# Side-chain substitutions in a minibinder against a hemerythrin-like domain

The binder covers a mostly helical surface on a hemerythrin-like domain-containing protein from Flavobacteriaceae, where nonpolar side chains lie among lysines, acidic residues and hydroxyl groups. The 64-residue minibinder meets it with two helices and their connecting loop. All structures and binding effects here are computed, not measured.

Target sequence: METKPRYIEWISPEEMHKATLSWISELKFVRDEQLFLNGLVKSFTSELIEHNIYDKSKEIVGAILDAENEQNALLKQVEVHENQLEIMIDDVDQPKMEKAYRDSHLELMKLMGSYLEGYRALKRELFNLLSEIIKKEKQNRLLN

Starting binder sequence: SMSFAEKLIQVGTFFVEDLKDPEELDGLISLLEKDIEKYEDPEEKAYGKKKLEKLKSKVEKKKQ

The two are predicted to dock like this:
Amino acid sequence: METKPRYIEWISPEEMHKATLSWISELKFVRDEQLFLNGLVKSFTSELIEHNIYDKSKEIVGAILDAENEQNALLKQVEVHENQLEIMIDDVDQPKMEKAYRDSHLELMKLMGSYLEGYRALKRELFNLLSEIIKKEKQNRLLN
Amino acid sequence: SMSFAEKLIQVGTFFVEDLKDPEELDGLISLLEKDIEKYEDPEEKAYGKKKLEKLKSKVEKKKQ
Repeated sequence: METKPRYIEWISPEEMHKATLSWISELKFVRDEQLFLNGLVKSFTSELIEHNIYDKSKEIVGAILDAENEQNALLKQVEVHENQLEIMIDDVDQPKMEKAYRDSHLELMKLMGSYLEGYRALKRELFNLLSEIIKKEKQNRLLN
Repeated sequence: SMSFAEKLIQVGTFFVEDLKDPEELDGLISLLEKDIEKYEDPEEKAYGKKKLEKLKSKVEKKKQ
């Protein structure tokens, strides 16, 4: 049987280039956003270490630190990937290099998707926690 | 890739950077001590206590 499985789509060098540049832009935005989120989380440190909240706070802060390490490593991988693509496009056609590059691109596509989904979920959890802290503080002031 | 104790101390260090109140700093250390004491593996517990001593030193410098 000689067929291209539907799930293995050929991706043009131009499409791979655009996707890679988009990933770099997204990861750089995530890095800047993480700096803001770190500052925001730290402004709640006193509340986050309260007995009833501390267990959840540990989980979320741990995930934030993991996400920072993953972003740094992933950005380095994508930047290397872009450099390799530019060399391939500008030089002599090399079929073995093209296949290896395309396979690496598909792997990075999976890694980027997984990372961004996990990062979005982490942000939702963080804002849910902070929202509950703020709500409790407002209720305590009104009752006292 | 990180052990339970290593991750706990990493999180503790994150909180220490922005706490200035000595009572809150002492409270955080107490919480971390309780967490380490709950772990069943004696080697992991001993490792955690060793790492916590380094964090306690940082806390004492911060109180000065």

Each candidate is made from and compared with the template, the best design so far. Substitutions are always in the binder and carry forward only where stated.

## G27K

G27, on helix 2, has no steady contact with the target. The G27K candidate's engagement likely intensifies, and it becomes the template. The lysine lies against target I49 and forms a salt bridge with target E50, so its long stem and charged tip may both contribute.

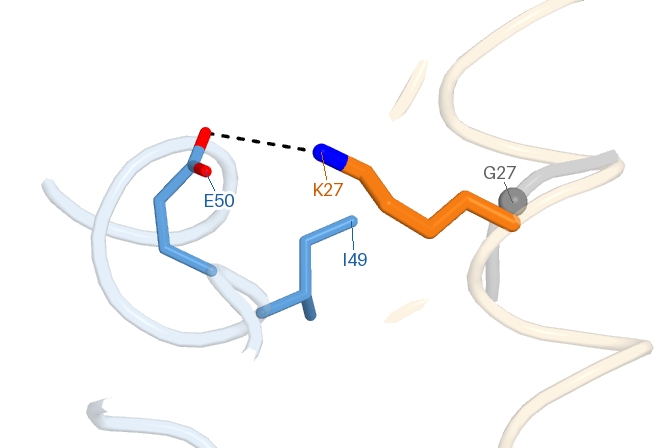
G27K beside target I49 and E50, with the old residue gray, the new one orange and target residues blue. Throughout, dashed lines are the polar contacts of just the one model drawn; some don't hold up in repeat predictions, and the text doesn't count them.

## F15S+L19R

F15, on helix 1, touches target T45, L48, I49 and V61, while loop residue L19 meets target T45 and I49. The predicted call on F15S+L19R: far worse. No reliable bound arrangement emerges, plausibly because a small polar residue and a charged one cover this largely nonpolar patch poorly.

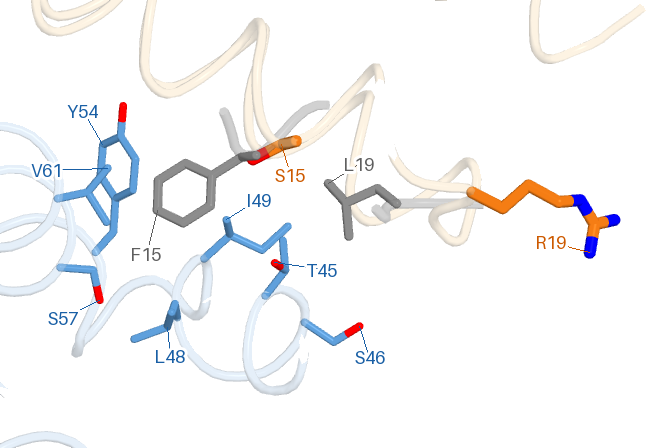
F15S+L19R laid onto the template's pose, with target T45, L48, I49 and V61.

## Q10M+F14Q

On helix 1, Q10 rests on target L65, and F14 on target V41, K42 and V61. The candidate should bind about as well as the template. M10 keeps the L65 contact, Q14 only grazes target V61 and L65, and binder D18 gains target T45. The ring may be dispensable, or the other changes may offset its loss.

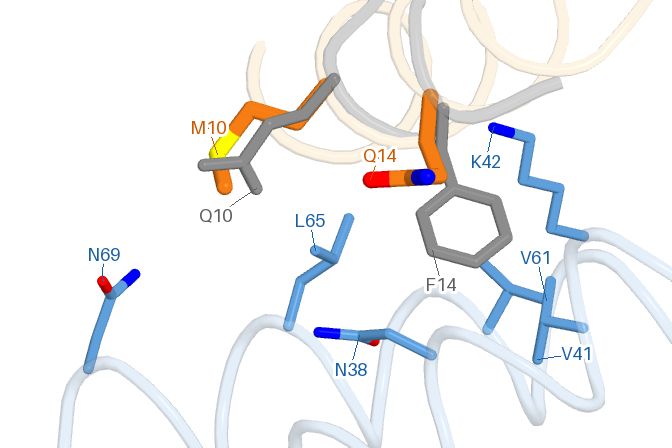
Q10M+F14Q with target V41, K42, V61 and L65.

## F4K

F4, on helix 1, makes no lasting target contact. Engagement likely strengthens with F4K, which joins the template. K4 makes no lasting contact either, so the contacts do not explain the gain.

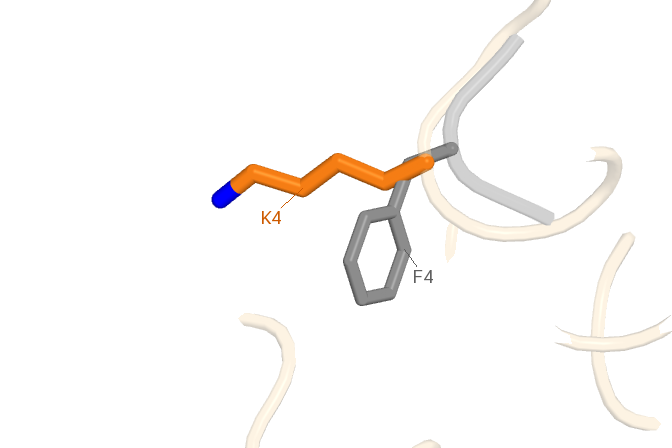
F4K, with no target residue near enough to draw.

## F14K+E17P

F14 now touches target V41, K42, V61 and L65, and E17, also on helix 1, forms a salt bridge with target K42. For F14K+E17P, the computed call is no real difference. K14 hydrogen-bonds to target N38 and still meets V61 and L65, while proline gives up the salt bridge. Binder K7 and D18 pick up target G62 and T45 respectively, and binder E24 loses its packing against target S46. Gains and losses may cancel.

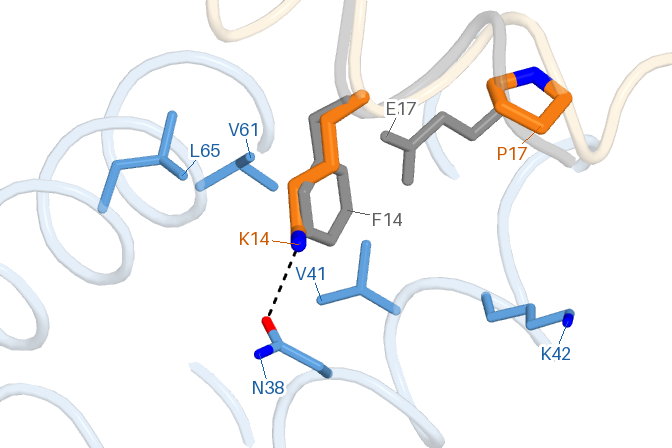
F14K+E17P with target N38, K42, V61 and L65.

## F15L+D18N

F15 sits against target T45, L48, I49 and V61, and D18, a turn along helix 1, against target K42. This candidate should bind more tightly than the template, and both substitutions carry forward. L15 touches only target T45, while N18 keeps K42 and adds packing and a hydrogen bond with T45. Binder F14 shifts from target K42 to N38, and binder E17 loses its salt bridge. The new hydrogen bond may outweigh the lost contacts, but neither substitution is tested alone.

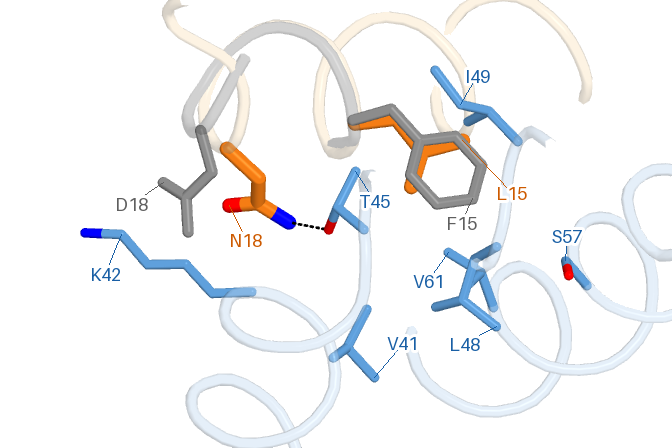
F15L+D18N with target K42, T45, L48, I49 and V61.

## N18H+D35A

N18 touches target K42 and hydrogen-bonds to T45. On helix 2, D35 hydrogen-bonds to target Y54 and pairs with K58, close to the like charge of D55. Engagement likely fades sharply with N18H+D35A. The binder cannot be placed with confidence, perhaps because both helices lose a polar anchor at once.

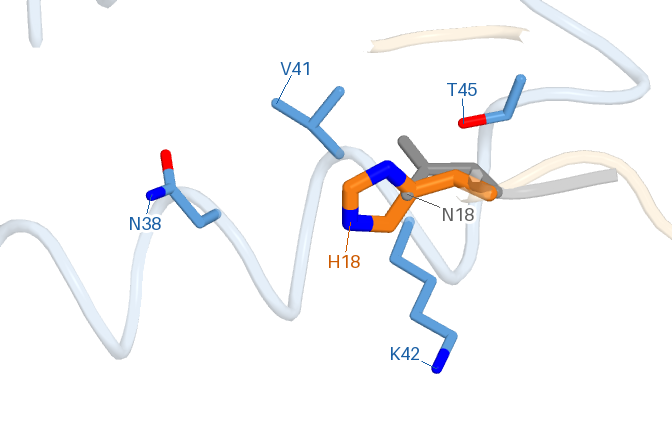
N18H laid onto the template's pose, with target N38, V41, K42 and T45.

## N18W

The template's N18 lies against target K42 and T45, hydrogen-bonding to the latter. The predicted call on N18W: worse. Tryptophan touches both residues without the hydrogen bond, and binder L8 leaves target K58. Polar pairing seems to matter more here than bulk.

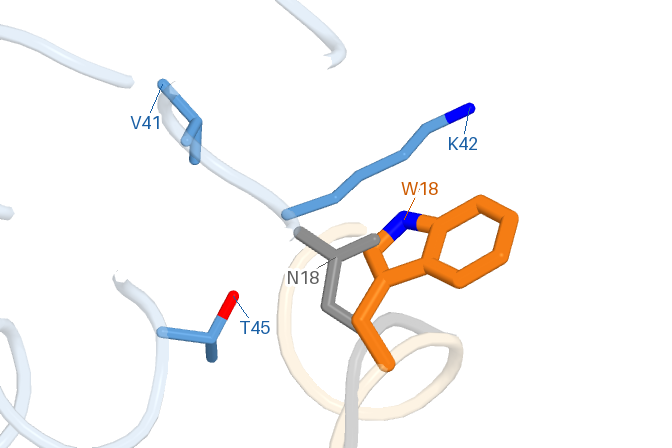
N18W with target V41, K42 and T45.

## L28M

L28, on helix 2, leans on target I49. The L28M candidate should bind about as tightly as the template. Methionine contacts target Y54 instead, and binder L8 and V11 lose target K58. One nonpolar contact apparently stands in for another.

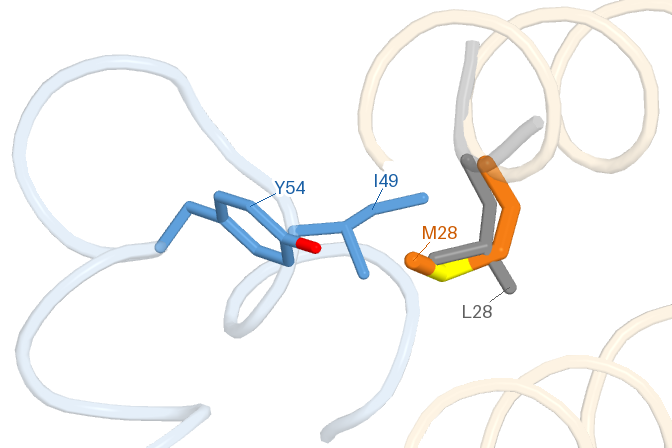
L28M with target I49 and Y54.

## K27L

K27 lies along target I49 and pairs with target E50. Engagement likely falls steeply with K27L. The binder is modelled in a different pose, with L27 against target I134, E137, K138 and R141. An exposed leucine may favor another surface over the partly charged edge of the original site.

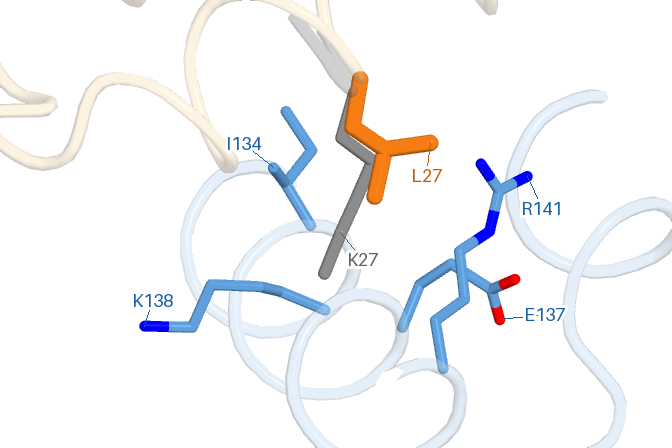
K27L with the earlier binder laid onto the new pose, beside target I134, E137, K138 and R141.

## L19H+E24F

L19 touches target T45 from the loop, and E24, on helix 2, hydrogen-bonds to target S46. For L19H+E24F, the computed call is far worse. H19 now bonds to target S46, and F24 spreads over T45, S46 and I49. However, binder N18 loses its hydrogen bond, and binder L8 and V11 lose target K58. Exchanging the polar and nonpolar roles here may unseat helix 1.

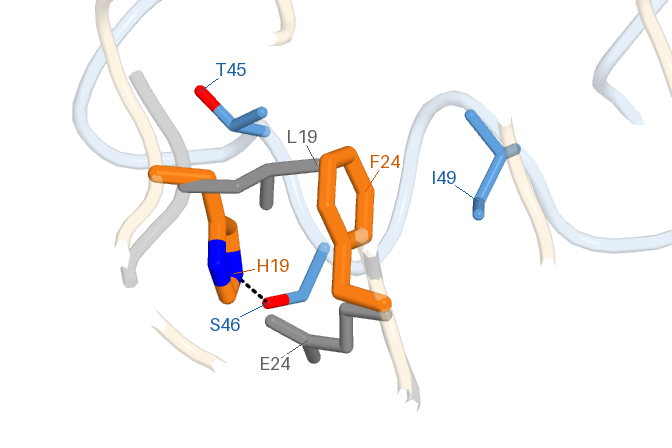
L19H+E24F with target T45, S46 and I49.

## V11I+K27S

V11, on helix 1, contacts target K58 and V61, while K27 engages target I49 and E50. The candidate should roughly match the template in binding. I11 adds target G62, S27 has no steady partner, and binder L8 loses target K58. Either isoleucine compensates or the lysine's contacts are not essential in this template.

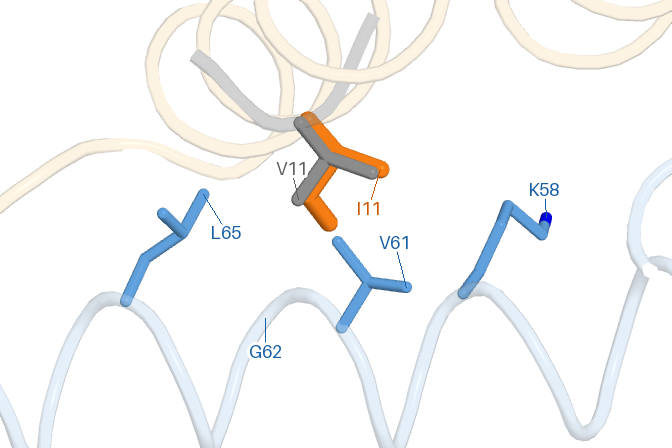
V11I with target K58, V61, G62 and L65.

## V11R

V11 sits against target K58 and V61. Engagement likely remains steady with V11R. Arginine keeps both contacts, probably through its nonpolar stem. Binder K38 approaches the like-charged target K58, which binder L8 no longer touches, while binder D35 is no longer close to target D55.

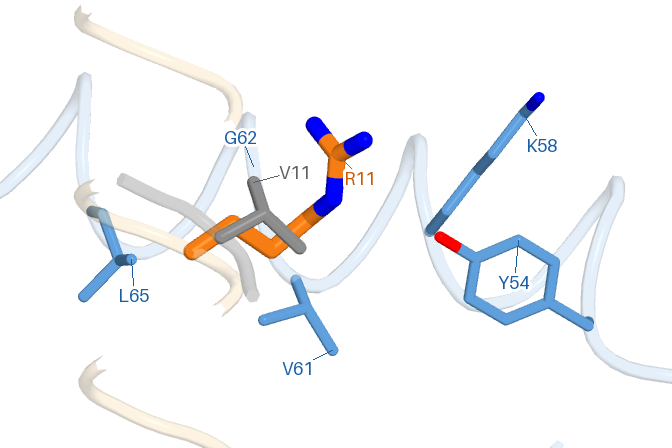
V11R with target Y54, K58, V61, G62 and L65.

## L32Y

L32, on helix 2, only brushes target Y54. The predicted call on L32Y: far worse. Tyrosine packs against that residue, but binder L8 loses target K58, binder L28 loses target I49, and binder N18 loses its hydrogen bond. The larger ring may push the helices out of their fit.

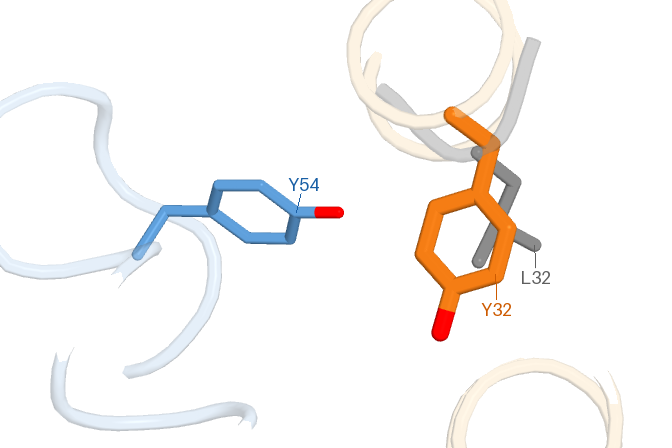
L32Y beside target Y54.

## L31Y

L31, on helix 2, touches target I49 and Y54. The L31Y candidate should hold the target about as well as the template does. Tyrosine hydrogen-bonds to the target backbone at I49 and H51 and rests against H51 and Y54. Binder L28 and D35 lose packing with target I49 and Y54 respectively, which may cancel the benefit.

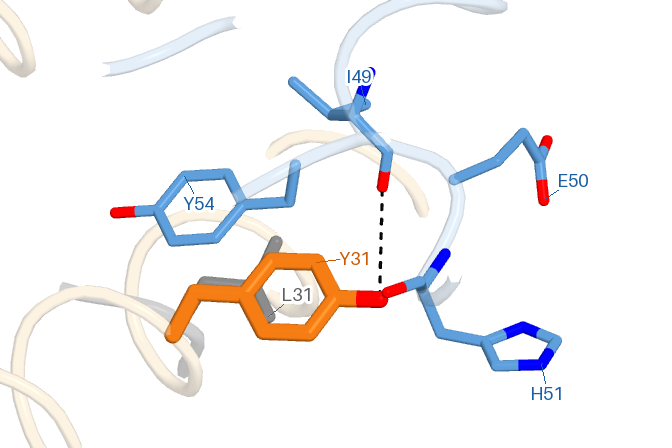
L31Y with target I49, E50, H51 and Y54.

## E24L+L28A

E24 hydrogen-bonds to target S46, and L28 covers target I49. Engagement likely weakens greatly with E24L+L28A. L24 touches target S46 and I49 but offers no side-chain hydrogen bond, and A28 hardly reaches I49. Binder F14, L15 and L19 shift or add contacts, while binder N18 loses its bond to target T45. The added packing seemingly cannot replace the hydrogen bonds and the bulk of L28.

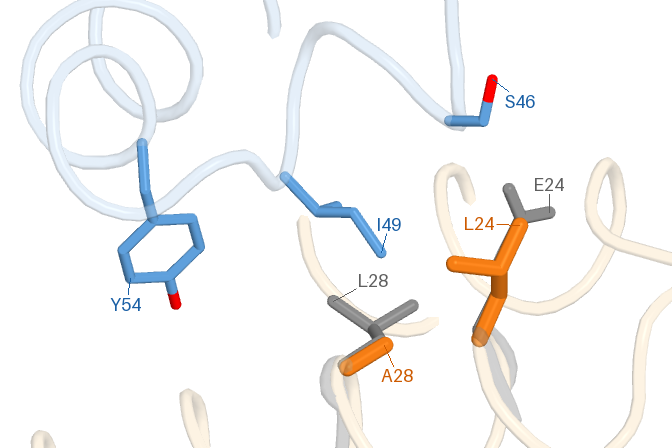
E24L+L28A with target S46, I49 and Y54.

## F4K+F15L+D18N+G27K

The best design carries these four substitutions and is predicted to bind far better than the start.

Final binder sequence: SMSKAEKLIQVGTFLVENLKDPEELDKLISLLEKDIEKYEDPEEKAYGKKKLEKLKSKVEKKKQ

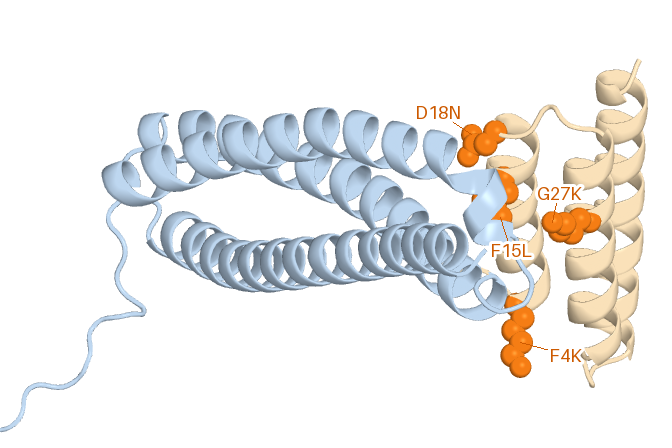
The final complex, with the target pale blue, the binder pale orange and side chains that differ from the start as orange spheres.

## What the target wants from a binder

The predictions favor nonpolar cover over target I49, Y54, V61 and L65, supplied by binder V11, F14, L28 and L31, with L15 and L19 against target T45. Around this they favor polar partners: binder N18 for target T45, E24 for target S46, and D35 for target Y54 and K58. The N18 hydrogen bond disappears in several poorer candidates, while E24 and D35 are changed only in pairs. Lysine is favored over glycine or leucine at binder position 27, and over phenylalanine at position 4, away from the interface.

Binder positions 11, 28 and 31 tolerate arginine, methionine and tyrosine respectively, and 10, 14 and 17 tolerate the paired changes tried. The predictions disfavor tryptophan at 18, leucine at 27 and tyrosine at 32. They also disfavor making 15 and 19 polar together, and the pairs that remove E24 or D35. A new contact is a poor trade when it displaces the existing hydrogen bonds and packing.